# Editing a nanobody against a DUF4352 domain-containing protein

The target was a DUF4352 domain-containing protein from Candidatus Pacearchaeota.

Target sequence: MVEEGVTKFGKNIKLVCDDVNFEASYSAGTISIANTGNVPIFRVSLQMTTGGNYQTKDITEFSGGSSWPTNGLNQGGTFSGTIDVGSAEKIIVSPILIGTSAKGKKTFICGGQYGQELAV

Starting nanobody, numbered sequentially along the chain: QVQLQESGGGLVQPGGSLRLSCAASGSISNIKLMGWYRQVPGKERELVATISRAGGPHFADSARGRFTISRGNAKNTVYLQMNNLKPEDTAVYYCWSERWGDYLDETWGQGTQVTVSS

Modelled complex:
Amino acid sequence: MVEEGVTKFGKNIKLVCDDVNFEASYSAGTISIANTGNVPIFRVSLQMTTGGNYQTKDITEFSGGSSWPTNGLNQGGTFSGTIDVGSAEKIIVSPILIGTSAKGKKTFICGGQYGQELAV
Amino acid sequence: QVQLQESGGGLVQPGGSLRLSCAASGSISNIKLMGWYRQVPGKERELVATISRAGGPHFADSARGRFTISRGNAKNTVYLQMNNLKPEDTAVYYCWSERWGDYLDETWGQGTQVTVSS
């Protein structure tokens, strides 16, 4: 259960999720995201819910997500892209961070309370 | 383990066109992005263009309007079409890929020289 230590800024990466601040909105097929904090946001995960089903994709799995900065959305950065969510009724946007482990860099999804729910 | 093989570089006159190809092989199922960087001796590699799994392109300002990028999904091949080439486009062009599994992996090709000169 306990994973090997993944750190960022000298602390456990789960604690770094507390420091991530972003604003997100979805309107007319376009998602807009602004990094209002000082933690770079490597990517975002989108959970799309339709009825009793859900699907999770990261931003790079959408054609409109290709303009997400390759090194991440830095402090003060903004992103806007066309995201085809199909018949989804809601979207949960969760930050994806990169941390360091003994074996290399790993991604970490700041899920749960750190996600932002958007109405479609 | 992803392997990238570039082709299509060469010498071309200003105003000319060149098409680069990059074929990916190996553990390719989790590739999220592919694209091209270029490097002039003495400078850092700079992004030229990327293409997402869904086929959406992104271009650096220096390439926008002159270059296009496309993906042959069945072959896991990415193409960079470079039009109206200028001497400042002279560089080594590297194919690049990014994939996510348990760990973040980036893979680079060996590079192909593009020279724009009369």

All structures and changes in binding described here came from computation, not experiment.

## S52E and L104V

Binder S52, in CDR2, grazed target T60, F62, S63 and S66. Binder L104, in CDR3, lay against target F42, I98 and K105 and shared a backbone hydrogen bond with K105. Together, S52E and L104V were predicted to destabilize the complex severely. No reliable pose emerged, so neither edit could be singled out.

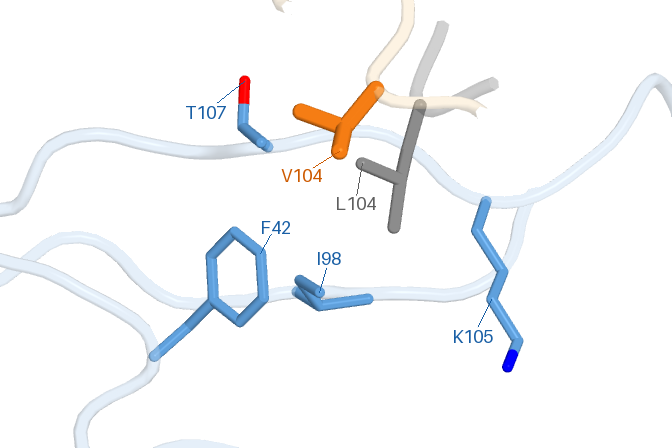
L104V overlaid on the earlier pose near target F42, I98 and K105, with the old side chain gray, the new one orange and target residues blue. Dashes in these pictures mark polar contacts in a single prediction; a bond that most other predictions lack is treated as absent in the text.

## S52I and G56R

S52I placed a branched hydrocarbon beside target T60 and F62, while G56R replaced a glycine whose backbone hydrogen-bonded to target S66. The mutant ranked far worse than the starting design and could not be placed with confidence. Either larger side chain may have crowded CDR2.

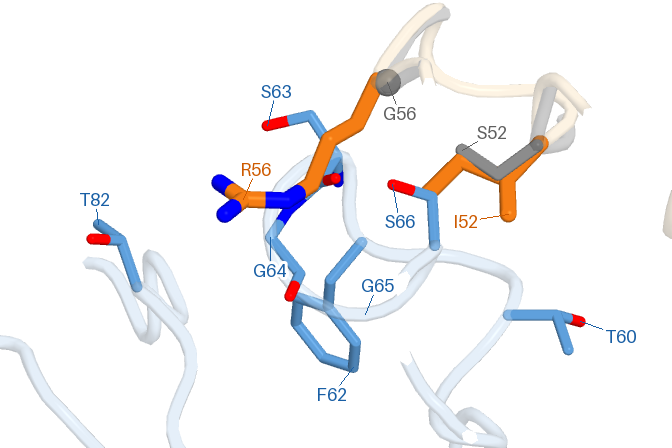
S52I and G56R overlaid on the earlier pose near target T60, F62, S63 and S66.

## G56S

G56S alone added a small side chain to the glycine bonded to target S66. It was computed to be highly unfavorable, leaving the binding mode uncertain. Since even serine was not tolerated, this position probably needed glycine's small size or backbone freedom.

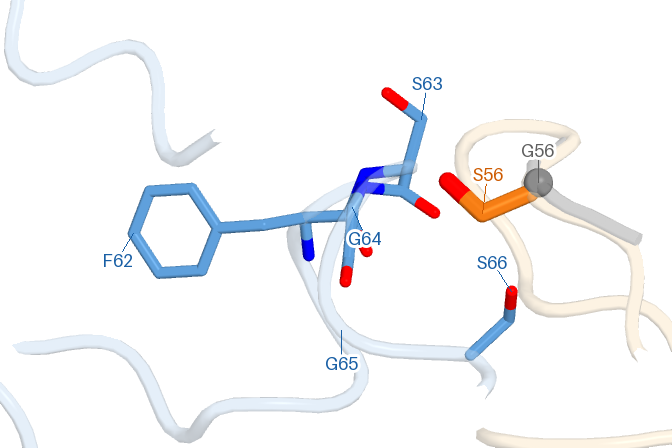
G56S overlaid on the earlier pose beside target F62 through S66.

## L33T and T50M

L33T shortened a CDR1 leucine resting on target T60, and T50M lengthened a CDR2 residue that brushed target S66 and T70. The pair was predicted to be strongly deleterious. Without a dependable pose, lost packing could not be distinguished from added crowding.

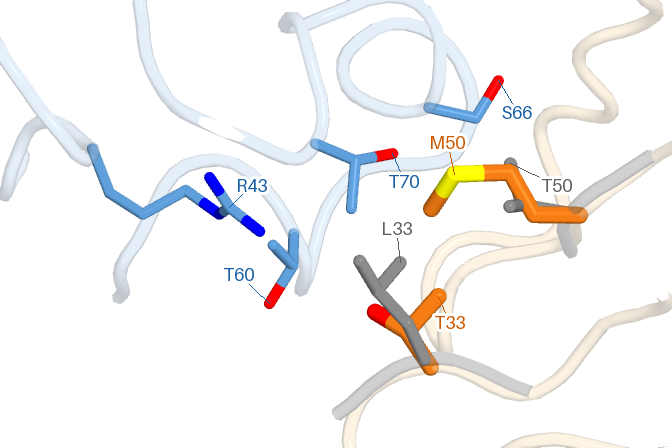
T50M and L33T overlaid on the earlier pose near target R43, T60, S66 and T70.

## W96Y and L104W

In CDR3, W96Y reduced the ring lying against target T70, while L104W enlarged the residue over target F42, I98 and K105. This mutant ranked worse than the incumbent, still the starting design. Binder W104 kept leucine's contacts, but Y96 scarcely reached T70. Binder Y103 gained contacts with target E4, while binder D102 lost its salt bridge to target K106. The losses may have outweighed the gain.

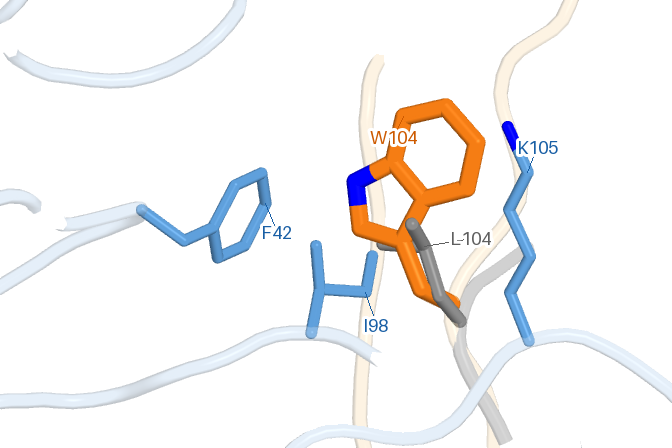
L104W beside target F42, I98 and K105.

## S52P

S52P put proline where serine had lightly touched target T60, F62, S63 and S66. The edit was predicted to destabilize the complex greatly, and no trustworthy pose resulted. Proline restricts the backbone and lacks an amide hydrogen, so it may have distorted CDR2.

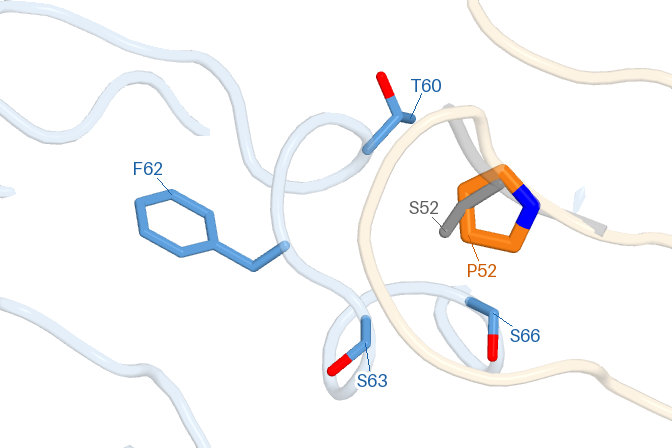
S52P overlaid on the earlier pose near target T60, F62, S63 and S66.

## H58T and D102Q

H58T replaced a CDR2 histidine lying against target S66 and S67, and D102Q neutralized the CDR3 partner of target K106. The combination was computed to be very unfavorable. Binder T58 hydrogen-bonded to the backbone of S66 and S67, and binder Q102 bonded through its backbone to target T107. These bonds apparently did not repay the lost salt bridge and histidine packing.

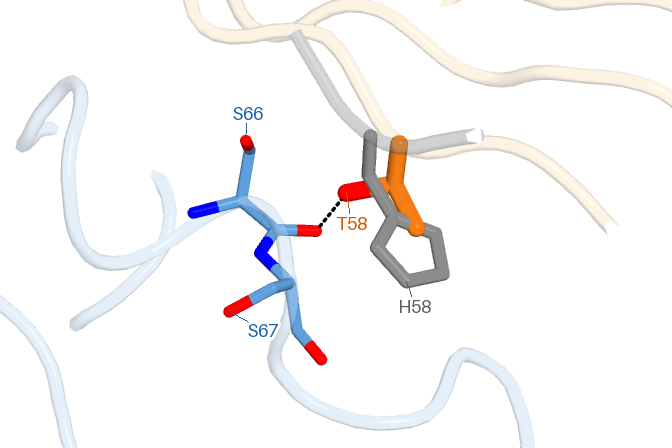
H58T beside target S66 and S67.

## P57T and L104Y

P57T changed a CDR2 proline whose backbone bonded to target S66, while L104Y offered an aromatic ring to target F42, I98 and K105. The mutant ranked better and became the incumbent, carrying both edits forward. Both positions kept their partners, and binder A54 traded contact with target S63 for E61. Tyrosine may have covered the hydrophobic patch more fully, although this comparison could not divide the credit.

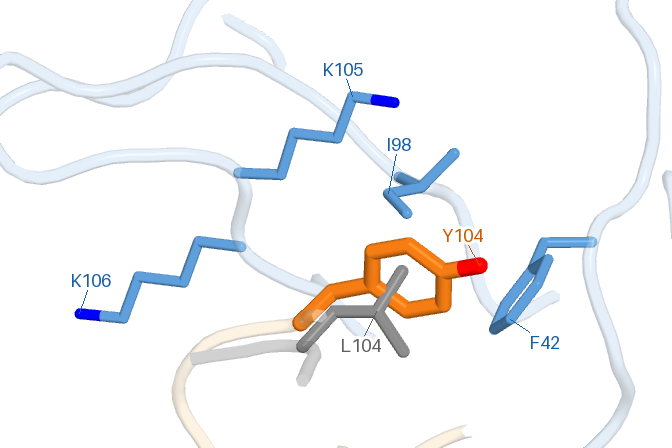
L104Y beside target F42, I98, K105 and K106.

## K32R

In the incumbent, K32 of CDR1 formed a salt bridge with target D58. K32R, which preserved the charge, was predicted to be deleterious. Arginine bridged both D58 and E61 of the target, but binder S52 lost a hydrogen bond it now made to the target's T60 backbone. Accommodating arginine may have disturbed neighboring CDR2.

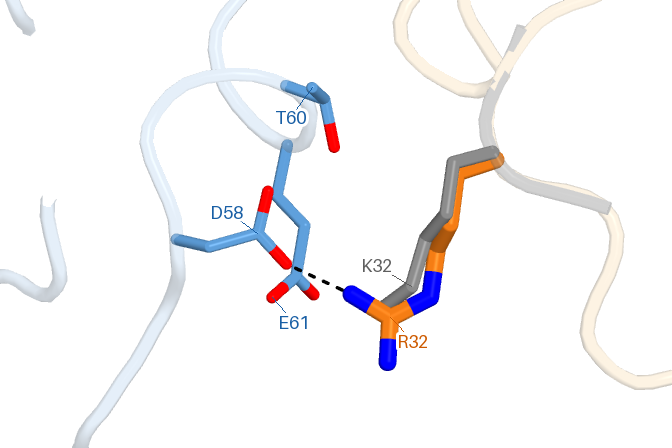
K32R beside target D58, T60 and E61.

## L33I and Y103A

L33I reshaped the side chain touching target T60, and Y103A removed a CDR3 ring lying along target K103 and K106. The result ranked far worse. Binder I33 still met T60, but A103 made only glancing contact. The hydrogen bond from binder Y37 to target T70 also disappeared, as did packing between binder H58 and target S66. Losing the ring was a plausible cause, though it was not tested alone.

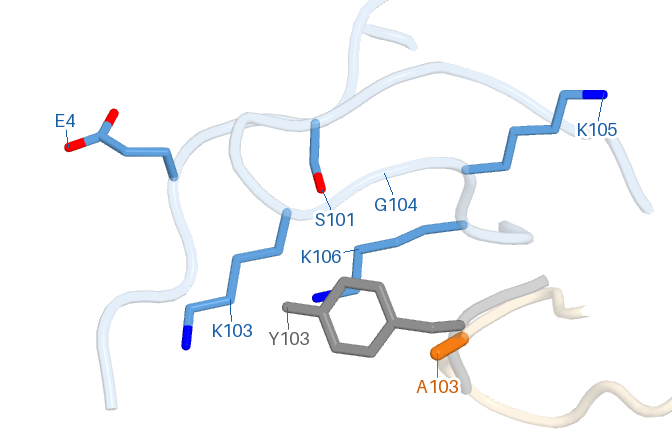
Y103A near target K103, K105 and K106.

## L33Y and S52K

L33Y and S52K enlarged two residues converging on target T60, one through packing and the other through a hydrogen bond. They were computed to be strongly unfavorable, and the mutant's placement was unreliable. Space around T60 may have been too limited for one or both.

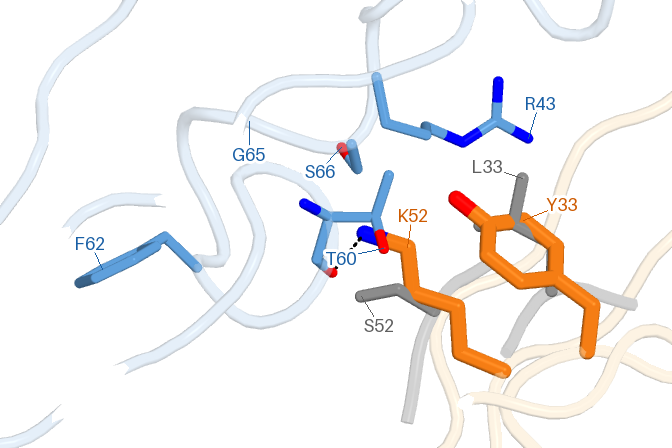
S52K and L33Y near target R43, T60, F62 and S66.

## D102E and Y103E

D102E lengthened the acid paired with target K106, and Y103E substituted another acid for the ring against target K103 and K106. The edits were predicted to destabilize the complex. Binder E102 lost the salt bridge and a backbone bond to target T107, though binder G101 gained a bond to T107. Binder E103 retained only K106. Extra negative charge near lysines seemed a poor substitute for fit.

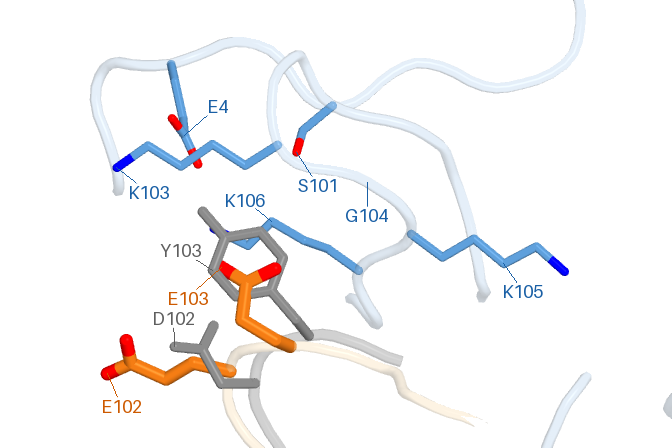
Y103E and D102E near target K103, K105 and K106.

## L33W and W100Y

L33W added bulk against target T60, while W100Y shrank a CDR3 ring spanning target F42, R43, D58, I96 and T107. This mutant ranked much worse and yielded no convincing pose. Crowding at binder position 33 or poorer coverage at 100 could have been responsible.

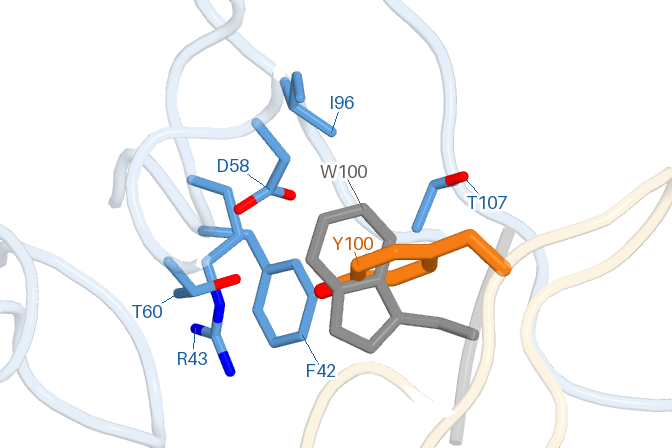
W100Y near target F42, R43, D58, I96 and T107.

## Y104L

Y104L restored leucine over target F42, I98 and K105 while retaining binder T57. The reversion was predicted to be highly deleterious. Leucine touched the same partners, and binder K32 regained a salt bridge to target E61, but binder S52 lost its bond to target T60. This mutant isolated the value of tyrosine, whose broader surface probably suited the patch better.

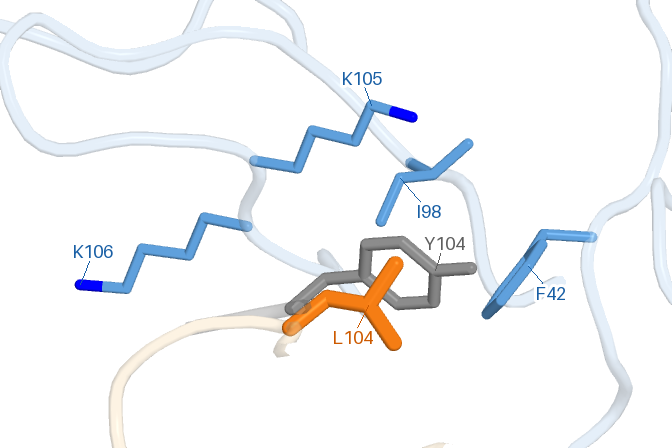
Y104L beside target F42, I98, K105 and K106.

## S52N

S52N exchanged the hydroxyl bonded to the target's T60 backbone for an amide. The edit was computed to be favorable and joined the incumbent. Binder N52 rested against T60 and hydrogen-bonded to the backbone of target F62. Binder K32 and R53 gained contacts with T60, and A54 regained target S63, while the binder's Y37 bond to target T70 and H58 contact with target S66 were lost. A compact, neutral amide seemed to seat CDR2 more snugly against this target loop.

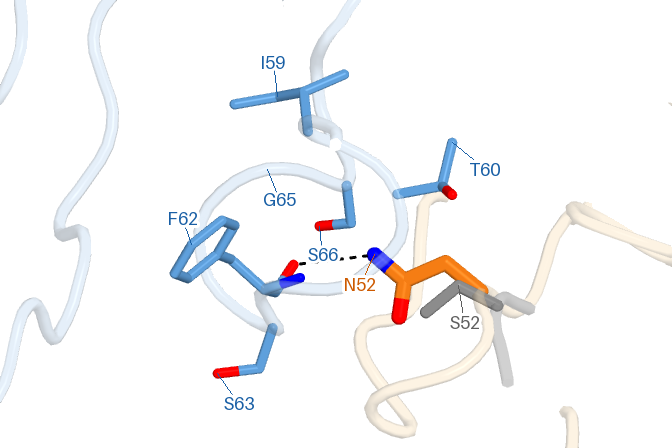
S52N beside target T60, F62 and S63.

## T57E and Y104K

T57E introduced an acid where the binder backbone bonded to target S66, and Y104K put lysine over target F42, I98 and K105. The pair ranked worse than the new incumbent. Both backbone bonds survived, but binder K104 no longer packed against K105. Amid other rearrangements, binder K32 and R53 let go of target T60, and binder D102 lost its salt bridge. Lysine probably suited the hydrophobic patch poorly, although T57E may have contributed.

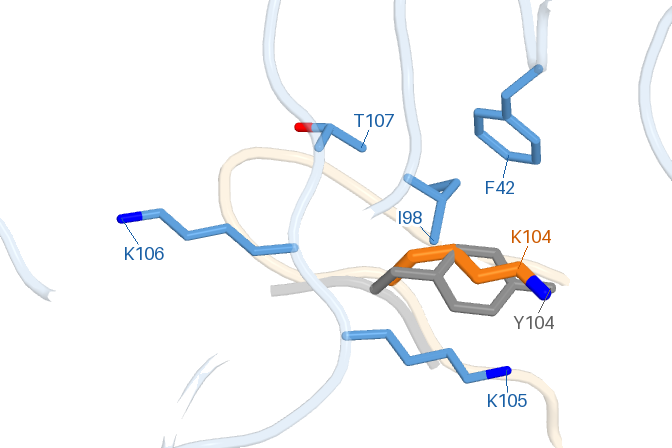
Y104K beside target F42, I98 and K105.

## N52D

N52D gave a negative charge, with little change in shape, to the residue touching target T60 and the F62 backbone. It was predicted to destabilize the complex sharply, and no reliable pose remained. Aspartate lacks asparagine's side-chain hydrogen-bond donor, and burying its charge against the loop was probably costly.

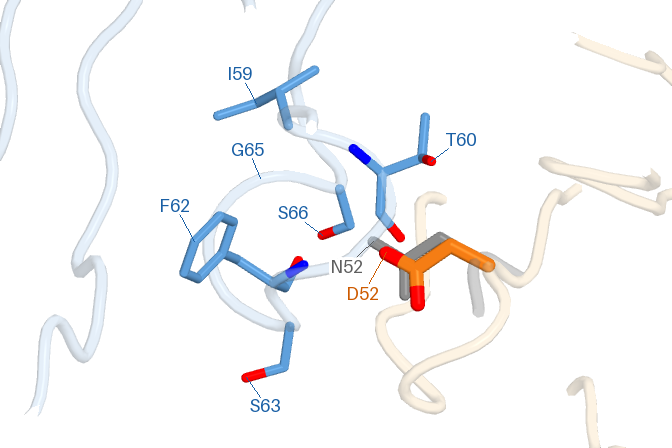
N52D overlaid on the earlier pose near target T60, F62 and S63.

## D102H

D102H replaced the acid paired with target K106. The edit was predicted to be roughly neutral, and the incumbent kept D102. Histidine only skimmed target K106 and T107, which suggested that the salt bridge contributed little here. Its loss in earlier double mutants therefore need not have caused their decline.

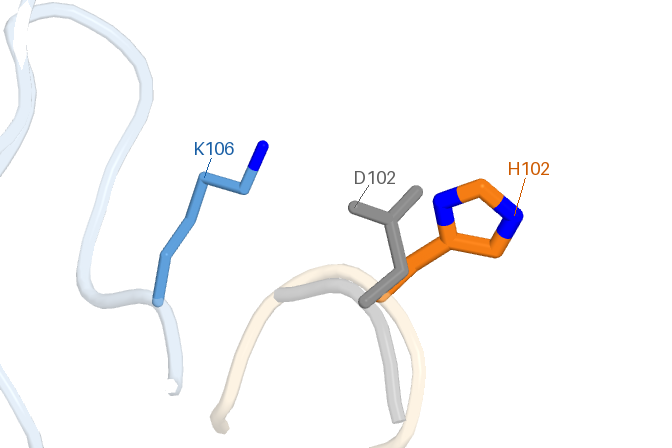
D102H beside target K106.

## The resulting design

The best design carried S52N, P57T and L104Y. It ranked far better than the start, and its interface was predicted with confidence.

Final sequence: QVQLQESGGGLVQPGGSLRLSCAASGSISNIKLMGWYRQVPGKERELVATINRAGGTHFADSARGRFTISRGNAKNTVYLQMNNLKPEDTAVYYCWSERWGDYYDETWGQGTQVTVSS

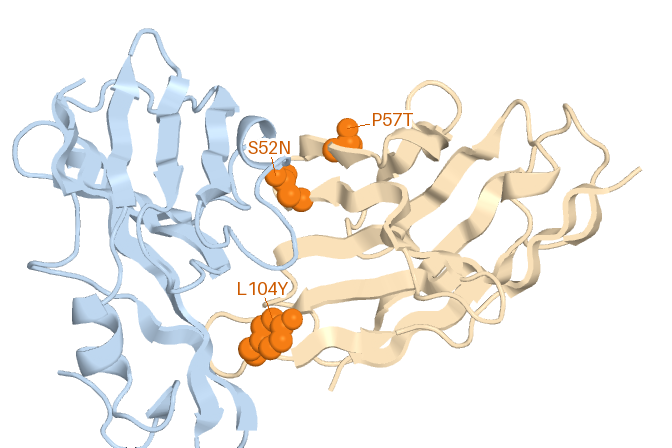
The final complex, with the target pale blue, the binder pale orange and the side chains changed by S52N, P57T and L104Y as orange spheres.

## What this target wanted from a binder

In CDR3, the predictions favored aromatic surfaces. The clearest case was binder Y104, covering target F42 and I98 while pairing with the K105 backbone. Binder W100, across target F42, R43 and I96, and binder Y103, along target K103 and K106, also appeared worth keeping, though both were changed only in double mutants.

Around target T60 through S66, the predictions favored a compact, neutral amide at binder position 52 and glycine at 56, with T57 supplying a backbone bond. Lysine at 32 was preferred to arginine opposite target D58. Every mutant altering binder L33 ranked far worse, but each included another edit. The salt bridge from binder E98 to target R43 went untested, while that from binder D102 appeared dispensable.

The predictions argued against aspartate or proline at 52, probably against other charged or bulky residues there, and against adding a side chain at 56 or giving up the ring at 104.